# Design review: an antibody Fv against the CRISPR-associated protein Csx3

The target is Csx3, a bacterial CRISPR-associated protein; the chain used here may be a single domain of it. Its sequence is: MNSYKVTLGQEEDGSSLLKLAFGEPASNGEIVVDAVTAIHALDLKGGRLIRINGPASLPVAVAISHEVGHKYGVVAVWDPKIGKYVVAISHDPDLRIGDLID

The site combines the stretch from Gln10 to Gly14, the turn around Arg48, Lys84, and the segment from Asp92 to Asp102. It is rich in acids (Glu11, Glu12, Asp13, Asp92, Asp94, Asp99, Asp102), with Arg48 and Lys84 as basic points and Leu49, Leu95, Leu100 and Ile101 as greasy ones.

The binder is an antibody Fv, numbered sequentially along each chain. The starting design is: VH: QVQLQESGPGLVKPSETLSLTCTVSGGSISSSSDYWGWIRQPPGKGLEWIGSIYSNGNTSYNPSLKSRVTISVDTSKNQFSLKMNSMTAADTAVYYCARKEWVRDDSRGRVFYSVFQYWGQGTLVTVSS VL: QSALTQPPSVSGAPGQRVAISCTGSSANSGAISSVHWYQQLPRTAPKLLIYGGDIRPSGVPDRFSGSQSGTSASLVITGLQPEDEADYFCQSTDSFLSALVFGTGTKVTVL

Co-folded model of the target and the binder:
């Protein structure tokens, strides 16, 4: 049963890309569990920057952020209205929360 | 000031493997938050991105070349390298190494762009039998 | 296969205006993000000229300007000078291929 899909790609600059998508219809509680399970299966190695792009409810976004936030120096999330990634988490002194990344 | 210099053979026989090294000076690959790339240019033609590498060994490759390209980094020598298998005459080009760095525009809310700011001088590689 | 199409050449007399287009393929849907421009003088490495569609780095003359809308971008040179004779390349990313793409290149000739 797969209500939520998380796949790991790589951007041309070598940063990680999490691609998010809804799967089969399910309750938000089930979707959050499936999202965490999918992230654990990726065995993320960490790095300087991870980009996140795709649809997520607030509970899913919080769960994903918890799973990646300590493994990457910067976590940036796609904002389709701006057309940029917004820095949501930063351990990097040069990149601030709210900074935009192309 | 960061400087990049390509080194390696200028002549490669068909079907053989190209091996190039980029030596970085005036900065450190291991302490950099940037990406290090290889770009080529056939004589009289345009630029083609080959791939890039981060200091931890993470790579990104041009999908059209990925099957025969390997990029590696040696942080102890402050170098990164290109290996390209199965060379043909179509691979004759000037090969550049470059630093892909983040530049910041503050006029519209601190926006970061990844650009090739520093380039080596380029080295011509000819594939000829 | 990624494509950013540019005219092969443009020309103008000193003091004139030239424009170089850079057009992405719509076949890749969402393929063209911010466009950067590089100037390549004869027998030299490329040099960053414009980034983010319209931003001029320090040291680039204000006669160079860029714009971007949709899948197209443009580089404009006003007050054309003899030293502007060079090859010009646009560059963007293809997010579906996770690939960095250069345009086909434009030779600017100063008459």
């Amino acid at each position: 049963m797969n209500s939520y899909k998380v796949t790991l790609g790589q951007e041309e600059d070598g940063s990680s890309l999490l691609k998010l998508a809804f799967g089969e219809p399910a309750s938000n509680g089930e979707i959050v569990v499936d999202a965490v399970t999918a992230i654990h299966a990726l065995d993320l190695k960490g790095g300087r920057l991870i980009r996140i792009n795709g649809p997520a409810s607030l509970p899913v976004a919080v769960a994903i952020s918890h799973e990646v936030g300590h493994k990457y120096g910067v976590v940036a999330v796609w904002d389709p209205k701006i057309g940029k990634y917004v820095v949501a988490i930063s351990h990097d002194p040069d990149l601030r929360i709210g900074d935009l990344i192309d | 000031q960061v400087q990049l210099q390509e080194s390696g053979p200028g002549l490669v026989k068909p079907s053989e493997t190209l091996s190039l090294t980029c030596t970085v000076s005036g900065g450190s690959i291991s302490s950099s938050s940037d990406y290090w790339g290889w770009i080529r240019q056939p004589p009289g033609k345009g630029l083609e991105w080959i791939g890039s590498i981060y200091s931890n060994g993470n790579t990104s490759y041009n999908p059209s070349l990925k099957s025969r390209v390997t990029i590696s980094v040696d942080t102890s020598k402050n170098q990164f390298s290109l290996k390209m298998n199965s060379m043909t005459a179509a691979d004759t080009a000037v090969y550049y190494c470059a630093r892909k760095e983040w530049v910041r525009d503050d006029s519209r809310g601190r926006v970061f762009y990844s650009v090739f700011q520093y380039w080596g001088q380029g080295t011509l590689v000819t594939v000829s039998s | 296969q990624s494509a950013l199409t540019q005219p092969p050449s443009v020309s103008g007399a000193p003091g004139q205006r030239v424009a170089i287009s850079c057009t992405g393929s719509s076949a890749n849907s969402g393929a063209i993000s911010s466009v950067h421009w590089y100037q390549q003088l004869p027998r030299t490495a490329p040099k960053l000229l414009i980034y983010g569609g319209d931003i001029r780095p320090s040291g680039v003359p204000d006669r160079f300007s860029g714009s971007q809308s949709g899948t197209s971008a443009s580089l404009v040179i006003t007050g054309l000078q003899p030293e502007d004779e060079a090859d010009y390349f646009c560059q963007s990313t293809d997010s579906f291929l996770s690939a960095l793409v250069f345009g086909t290149g434009t030779k600017v000739t100063v008459l």

In the starting model, VH did most of the work. Lys100 paired with target Glu12, Arg110 with target Asp99, and Trp102 covered target Leu49, Leu95 and Ile101. VL added smaller contacts, mostly around Gln10 and Glu12. All structures and outcomes below are computed, not measured, and the predicted effects on binding may be mistaken.

## 1. VH 33, 56 and 112 with VL 99

This design joined four changes: VH serine 33 to arginine, asparagine 56 to aspartate and phenylalanine 112 to leucine, and VL alanine 99 to methionine. Ser33 had hydrogen-bonded to target Arg48 through both backbone and side chain. Phe112 had packed against target Leu95 and Asp99, while Asn56 and Ala99 made only marginal contact.

Together the changes were predicted to boost affinity for the target, and the design became the running best. Arg33 formed a salt bridge with target Asp92 and lay against Pro93. Leu112 kept Asp99 but lost Leu95, and VH Arg104 gained a salt bridge with Asp99. Added positive charge facing acidic residues is a plausible reason, though the four changes were not separated.

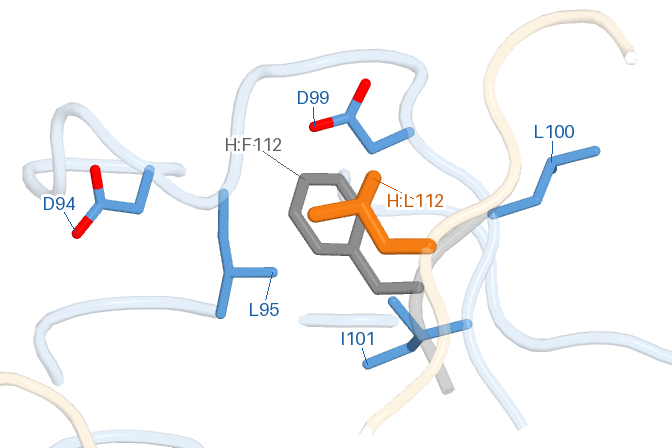
VH phenylalanine 112 to leucine, near target Asp94, Leu95, Asp99, Leu100 and Ile101, with the old side chain in gray, the new one in orange and the target in blue. Dashes in these pictures mark polar contacts in a single prediction; only those that persist from model to model count as bonds in the text.

## 2. VH 34, 54, 59 and 113

Four VH changes came next: aspartate 34 to asparagine, tyrosine 54 to tryptophan, threonine 59 to valine and tyrosine 113 to leucine. Tyr54 had stacked against target Arg48, and Thr59 had bonded to Gln10 through its backbone. Asp34 and Tyr113 were peripheral.

In this variant, recognition of the target was predicted to be poorer, and the running best stayed in place. Trp54 reached more of the target, touching Asp13, Arg48 and Leu49, and Val59 kept the backbone bond. However, VH Arg33 lost its salt bridge with Asp92, which may have cost more than the wider ring returned.

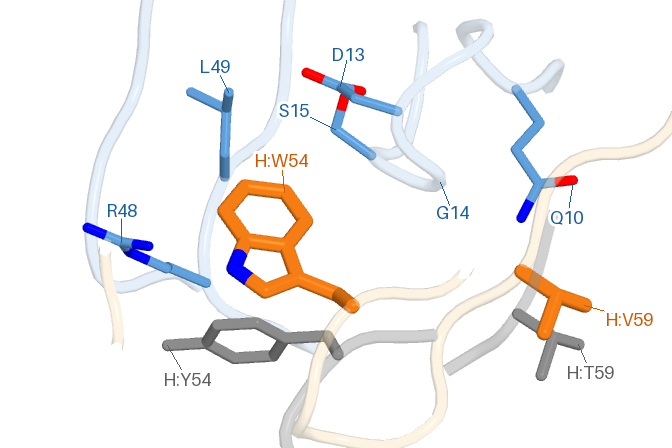
VH tyrosine 54 to tryptophan and threonine 59 to valine, near target Gln10, Asp13, Gly14, Ser15, Arg48 and Leu49.

## 3. VH 33 and 110 with VL 93 and 98

Here VH arginine 33 went to phenylalanine and arginine 110 to lysine, while VL threonine 93 went to isoleucine and serine 98 to glycine. Arg33 had held target Asp92. Arg110 had hydrogen-bonded to the backbone of Ile97 and packed against Gly98. Thr93 lay on Glu12, and Ser98 bonded to the backbone of Gln10.

The variant's modelled grip on the target was far looser than before, so none of this was kept. Phe33 still covered Arg48, Asp92, Asp94 and Leu95, but without a charge to pair with the acids. Lys110 and Gly98 each lost side-chain bonds, while Ile93 still lay on Glu12. Lost polar and charged contacts probably mattered, in shares that cannot be divided.

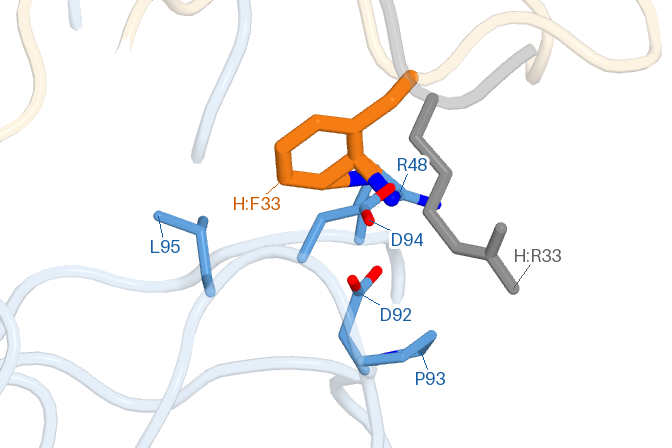
VH arginine 33 to phenylalanine, near target Arg48, Asp92, Pro93, Asp94 and Leu95.

## 4. VH 114

A single change was made, VH serine 114 to leucine. Ser114 had no lasting contact with the target.

Relative to the running best, this likely made a tighter binder, and the change was carried forward. Leu114 now packed against target Asp13. The added contact may explain the gain, although a greasy side chain beside an acid is not an obvious match.

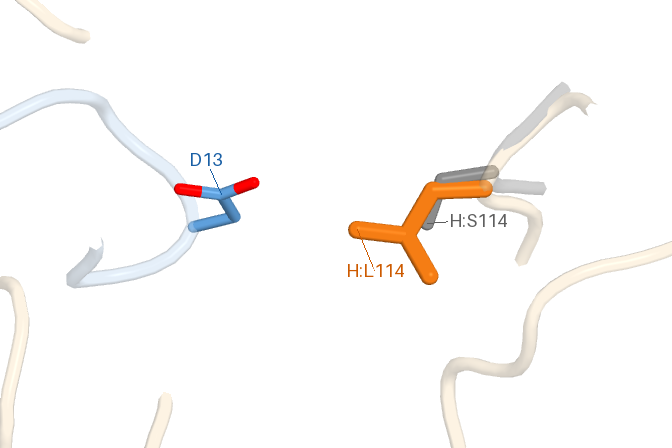
VH serine 114 to leucine, near target Asp13.

## 5. VH 35

VH tyrosine 35 to arginine was tested alone. Tyr35 had rested against target Asp13.

According to the prediction, the change made the binder much worse at holding the target, and it was dropped. The model gave no reliable placement for the complex, so there are no new contacts to interpret. An opposite charge near Asp13 was evidently not enough; the proximity of target Arg48, which would repel another arginine, may have contributed.

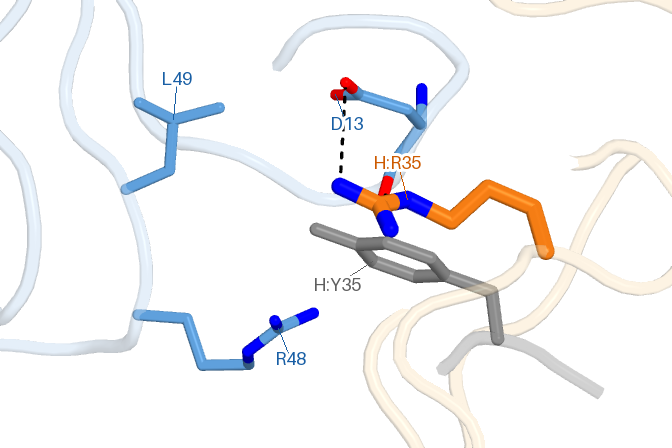
VH tyrosine 35 to arginine, near target Asp13, Arg48 and Leu49.

## 6. VH 100

The only change was VH lysine 100 to arginine. Lys100 had formed a salt bridge with target Glu12.

Introducing arginine was predicted to raise binding to the target, and this design became the running best. Arg100 kept the same salt bridge. The contacts alone therefore do not explain the gain, but arginine's broader charged group may suit a carboxylate better.

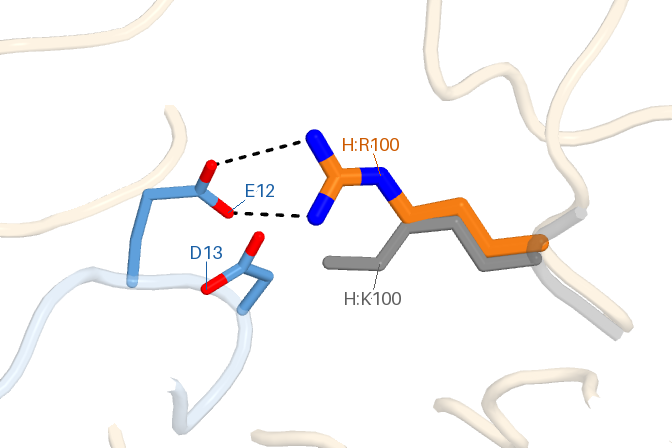
VH lysine 100 to arginine, near target Glu12 and Asp13.

## 7. VH 33, 109 and 112 with VL 32

This design combined VH arginine 33 to glycine, glycine 109 to asparagine and leucine 112 to tyrosine with VL isoleucine 32 to tyrosine. In the running best, Arg33 now paired with target Asp94 and packed against Pro93. Leu112 lay on Asp99 and shared backbone bonds with Leu100. Gly109 and Ile32 had no steady contact.

The combined mutation was predicted to compromise affinity for the target severely, and the running best was unchanged. No dependable arrangement emerged from the model. Losing the Arg33 charge is a reasonable suspect, but the other three changes cannot be cleared.

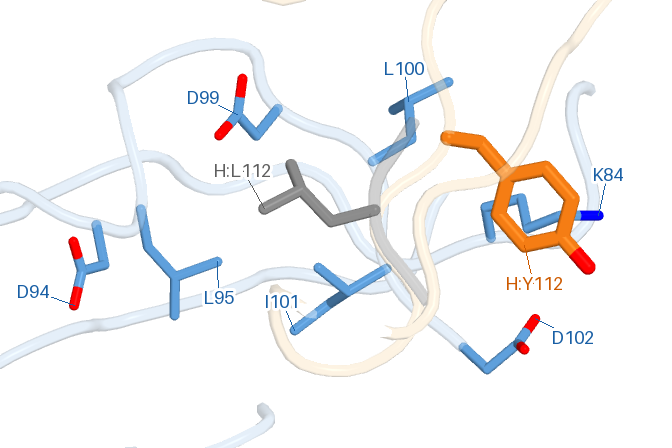
VH leucine 112 to tyrosine, near target Lys84, Asp94, Leu95, Asp99, Leu100, Ile101 and Asp102.

## 8. VH 35, 58, 59 and 114

Four VH positions changed: tyrosine 35 to serine, asparagine 58 to tyrosine, threonine 59 to tyrosine and leucine 114 to serine. Tyr35 had hydrogen-bonded to target Arg48, Asn58 to the backbone of Gly14, and Thr59, through its own backbone, to Gln10. Leu114 had covered Asp13.

In this variant, recognition of the target was predicted to be far poorer, and nothing was carried forward. The complex again had no trustworthy pose. Two bulky rings replacing small polar residues may have crowded the Gln10 to Gly14 stretch, but the loss of Tyr35 is an equally fair suspect.

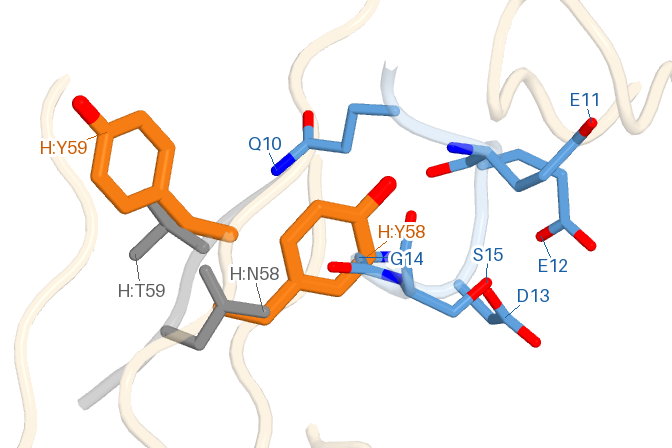
VH asparagine 58 to tyrosine and threonine 59 to tyrosine, with the variant laid onto the earlier design's pose, near target Gln10, Glu11, Glu12, Asp13, Gly14 and Ser15.

## 9. VH 33, 54 and 60 with VL 34

The changes were VH arginine 33 to phenylalanine, tyrosine 54 to leucine and serine 60 to arginine, plus VL serine 34 to aspartate. Arg33 had paired with target Asp94, and Tyr54 had lain against Arg48. Ser60 had hydrogen-bonded to the backbone of Glu12, and VL Ser34 to Asp102.

The variant's predicted grip on the target was far looser than before, and the running best stood. Phe33 and Leu54 still touched Arg48, but the salt bridge to Asp94 was gone. Arg60 lay on Glu12 without pairing with it. VL Asp34 gained a salt bridge with Lys84 but sat close to Asp102, a like charge. The lost charge pairing at Arg33 is one likely contributor.

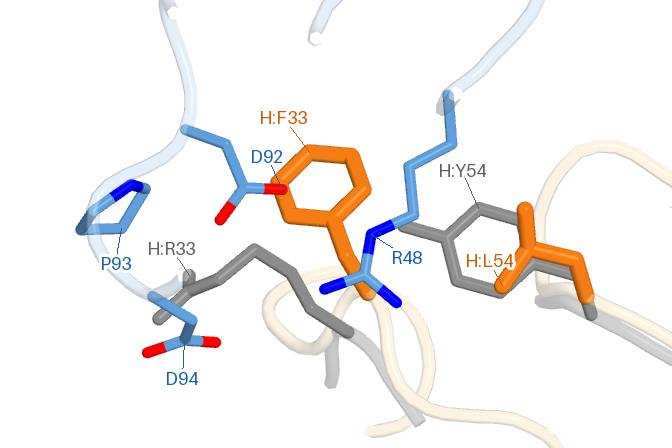
VH arginine 33 to phenylalanine and tyrosine 54 to leucine, near target Arg48, Asp92, Pro93 and Asp94.

## 10. VH 60 and 110

Two VH changes were paired: serine 60 to threonine and arginine 110 to lysine. Ser60 had bonded to the backbone of target Glu12. Arg110 had packed against Gly98 and shared backbone bonds with Leu100.

Relative to the running best, the pair likely made a looser binder, and it was not kept. Thr60 preserved its bond and also touched Gln10. Lys110 kept the backbone pairing but lost Gly98. That lost packing may be the cause, though the two changes were not tested apart.

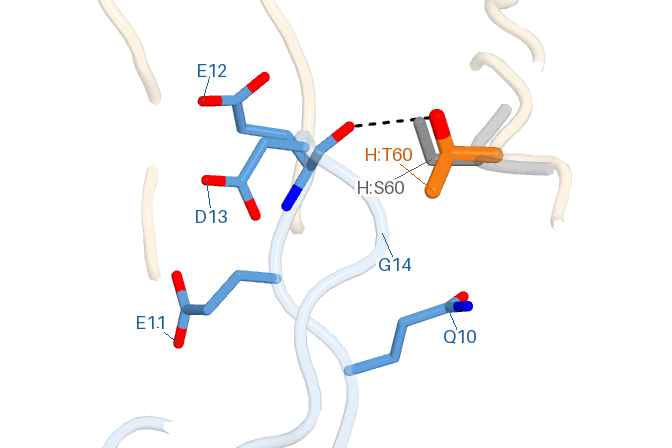
VH serine 60 to threonine, near target Gln10, Glu11, Glu12, Asp13 and Gly14.

## 11. VH 34 and 102

This design changed VH aspartate 34 to tyrosine and tryptophan 102 to tyrosine. Asp34 had only brushed target Arg48, while Trp102 had packed against Leu95 and Ile101.

According to the prediction, the pair made the binder better at holding the target, and it became the running best. Tyr102 kept Leu95, gave up Ile101 and gained Arg48. VH Tyr35 also packed against Arg48, and Ser32 bonded to it through its backbone. Leu114 lost its contact with Asp13. More aromatic contact with Arg48 may explain the gain, with credit shared between the changes.

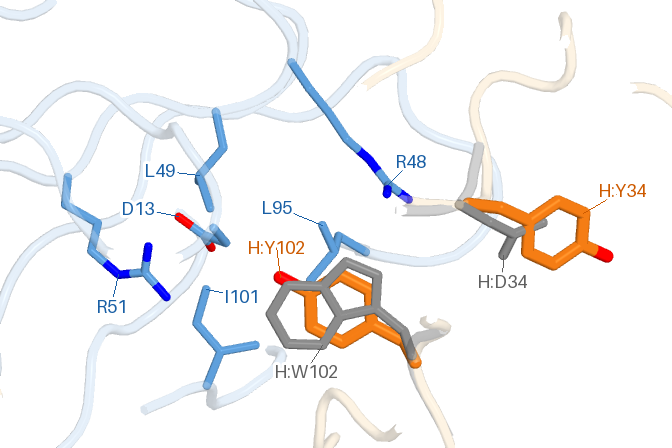
VH tryptophan 102 to tyrosine and aspartate 34 to tyrosine, near target Asp13, Arg48, Leu49, Arg51, Leu95 and Ile101.

## 12. VH 33, 34 and 111 with VL 98

VH arginine 33 went to lysine, tyrosine 34 to glutamate and valine 111 to glycine, and VL serine 98 to methionine. Arg33 had paired with target Asp94, and Val111 had packed against Lys84 and Leu100. VL Ser98 had bonded to the backbone of Gln10; Tyr34 was marginal.

Introducing these four changes was predicted to lower binding to the target sharply, and they were discarded. Lys33 kept its backbone bond to Arg48 but not the salt bridge, so positive charge alone did not preserve that pairing. Gly111 lost most of its packing, and Met98 touched Gln10 without the hydrogen bond. These losses together probably explain the drop.

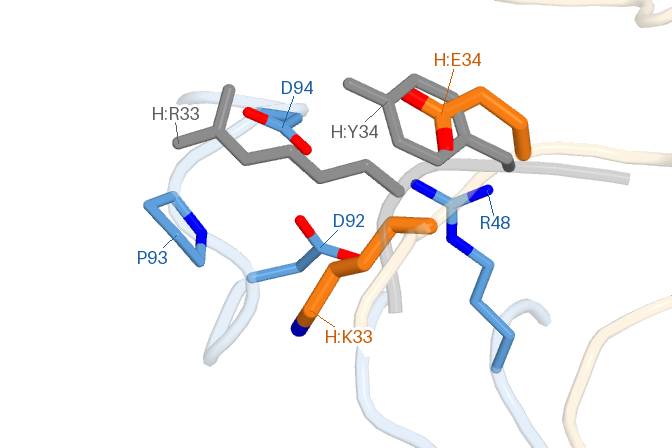
VH arginine 33 to lysine and tyrosine 34 to glutamate, near target Arg48, Asp92, Pro93 and Asp94.

## 13. VH 56

VH aspartate 56 to glutamate was tried alone. Asp56 had only grazed target Gly47 and Arg48.

The mutation was predicted to spare affinity for the target, leaving it about the same; the running best, with Asp56, was retained. Glu56 made no steady contact. Keeping the same charge at the edge of the interface is a likely reason for the small effect.

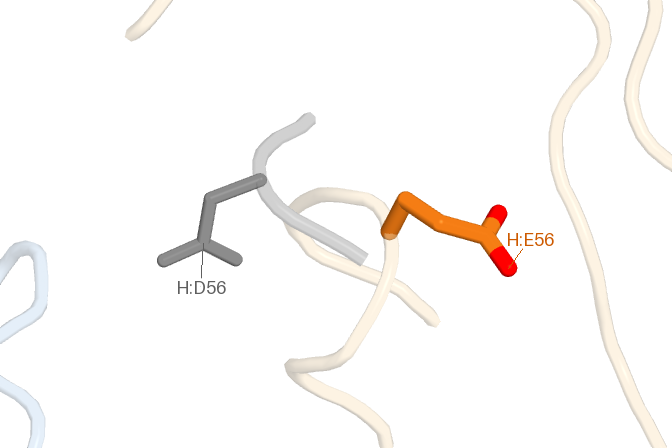
VH aspartate 56 to glutamate, with the old binder laid onto the new pose and no target residue close enough to be drawn.

## 14. VH 54, 59, 110 and 113

The four VH changes were tyrosine 54 to arginine, threonine 59 to lysine, arginine 110 to serine and tyrosine 113 to phenylalanine. Tyr54 had packed against target Arg48, and Thr59 had made its backbone bond to Gln10. Arg110 had covered Gly98 and Asp99, and Tyr113 was peripheral.

In this variant, recognition of the target was predicted to be far poorer, so the running best remained. The model offered no firm pose. Arginine at 54 would face Arg48, a like charge, which may be part of the problem.

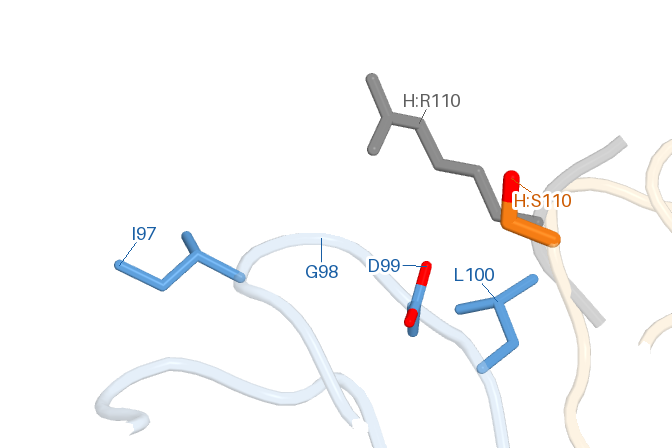
VH arginine 110 to serine, with the variant laid onto the earlier design's pose, near target Ile97, Gly98, Asp99 and Leu100.

## 15. VH 54, 56 and 112 with VL 97

This design took VH tyrosine 54 to serine, aspartate 56 to asparagine and leucine 112 to tyrosine, with VL leucine 97 to aspartate. Tyr54 had packed against target Arg48 and Leu112 against Asp99. Asp56 was marginal, and VL Leu97 made no contact.

The variant's modelled grip on the target was far looser than before, and it was set aside. Tyr112 actually gained contacts, including Leu95 and the backbone of Asp94. Ser54, however, no longer reached the target, and VH Arg104 lost its salt bridge with Asp99. Those losses may have outweighed the gains.

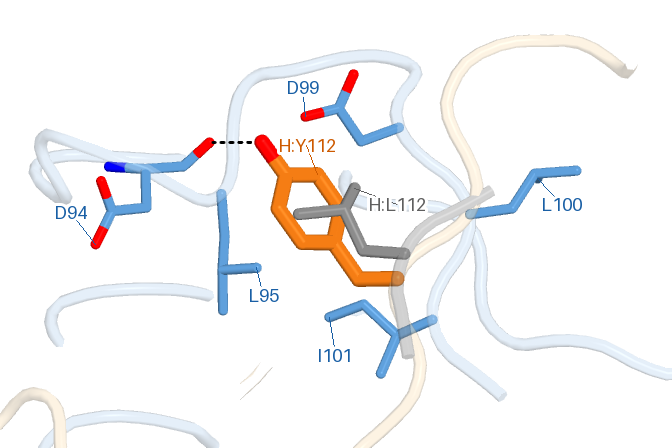
VH leucine 112 to tyrosine, near target Asp94, Leu95, Asp99, Leu100 and Ile101.

## 16. VH 102

VH tyrosine 102 to arginine was the sole change. Tyr102 had packed against target Arg48 and Leu95.

Relative to the running best, it likely made a looser binder, and tyrosine was kept. Arg102 still touched Leu95 but now sat near Arg48 with the same charge. VH Arg33 also lost its backbone bond to Arg48. Repulsion between the two arginines is the likely reason.

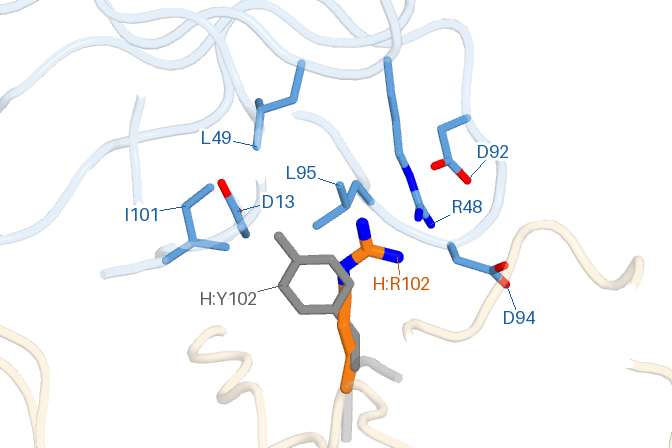
VH tyrosine 102 to arginine, near target Asp13, Arg48, Leu49, Asp92, Asp94, Leu95 and Ile101.

## 17. VH 35

VH tyrosine 35 to proline was also made alone. Tyr35 had packed against target Asp13 and Arg48.

According to the prediction, this made the binder much worse at holding the target, and it was rejected. Pro35 kept Asp13 but lost Arg48. VH Asn58 and Ser60 lost their bonds to the backbones of Gly14 and Glu12, although Ser52 and Tyr54 gained bonds nearby. Losing the aromatic ring beside Arg48 probably contributed.

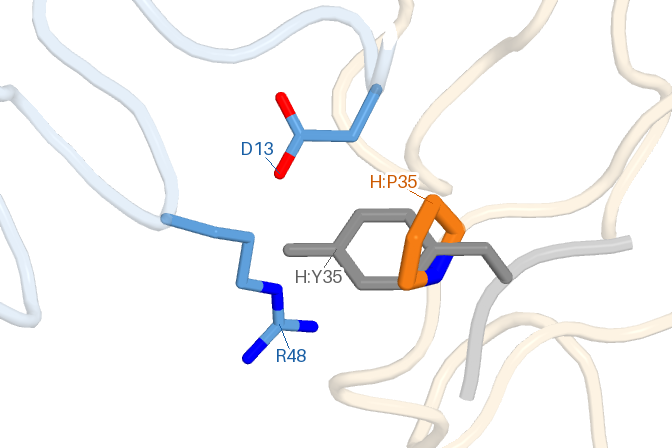
VH tyrosine 35 to proline, near target Asp13 and Arg48.

## The final design

The best design overall was the one carrying tyrosines at VH 34 and 102, on top of the earlier changes that had been kept. It was predicted to bind far better than the starting design, with a confidently modelled interface. Its sequence is: VH: QVQLQESGPGLVKPSETLSLTCTVSGGSISSSRYYWGWIRQPPGKGLEWIGSIYSDGNTSYNPSLKSRVTISVDTSKNQFSLKMNSMTAADTAVYYCARREYVRDDSRGRVLYLVFQYWGQGTLVTVSS VL: QSALTQPPSVSGAPGQRVAISCTGSSANSGAISSVHWYQQLPRTAPKLLIYGGDIRPSGVPDRFSGSQSGTSASLVITGLQPEDEADYFCQSTDSFLSMLVFGTGTKVTVL

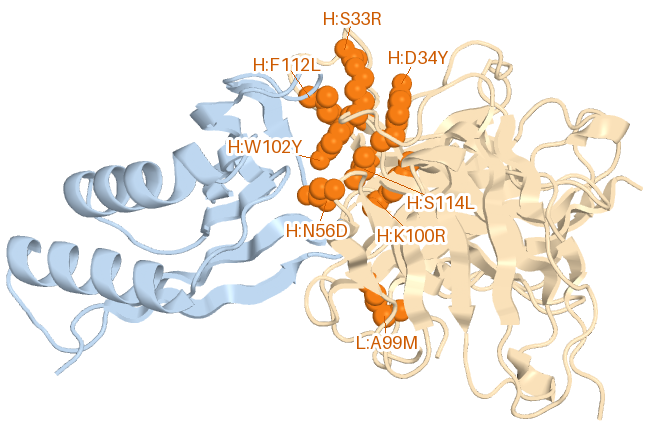
The whole final complex, with the target in pale blue, the binder in pale orange and the side chains that differ from the start as orange spheres.

## What this target wants from a binder

The predictions favor aromatic side chains around target Arg48. VH Tyr35 has the clearest support, since arginine and proline each failed there alone. At VH 102, tyrosine was favored over arginine in a direct test; its advantage over tryptophan was seen only alongside the change at 34. Tyrosine at VH 54 also looks worth keeping, although its replacements were always tested in groups.

They also favor arginine where the target is acidic. At VH 100, facing Glu12, arginine outranked lysine on its own. At VH 33, facing Asp92 and Asp94, arginine arrived in a favorable group, and every group replacing it with phenylalanine, glycine or lysine fared far worse. VH Arg110 deserves similar caution, as lysine and serine appeared there only in losing groups.

Leucine at VH 114 was favored when tested alone, even though its contact with Asp13 did not persist in the final model. VH 56 tolerates either acid. Along Gln10 to Gly14, small polar residues at VH 58, 59 and 60 and at VL 98 fit the modelled hydrogen bonds, but no single test proves their worth.

What to avoid, on these predictions, is new positive charge facing Arg48 without an acidic partner, loss of the ring at VH 35, and exchanging the charge at VH 33 for greasy coverage. More contacts did not reliably mean a better prediction: tryptophan at VH 54 and tyrosine at VH 112 both reached more of the target in designs that ranked lower.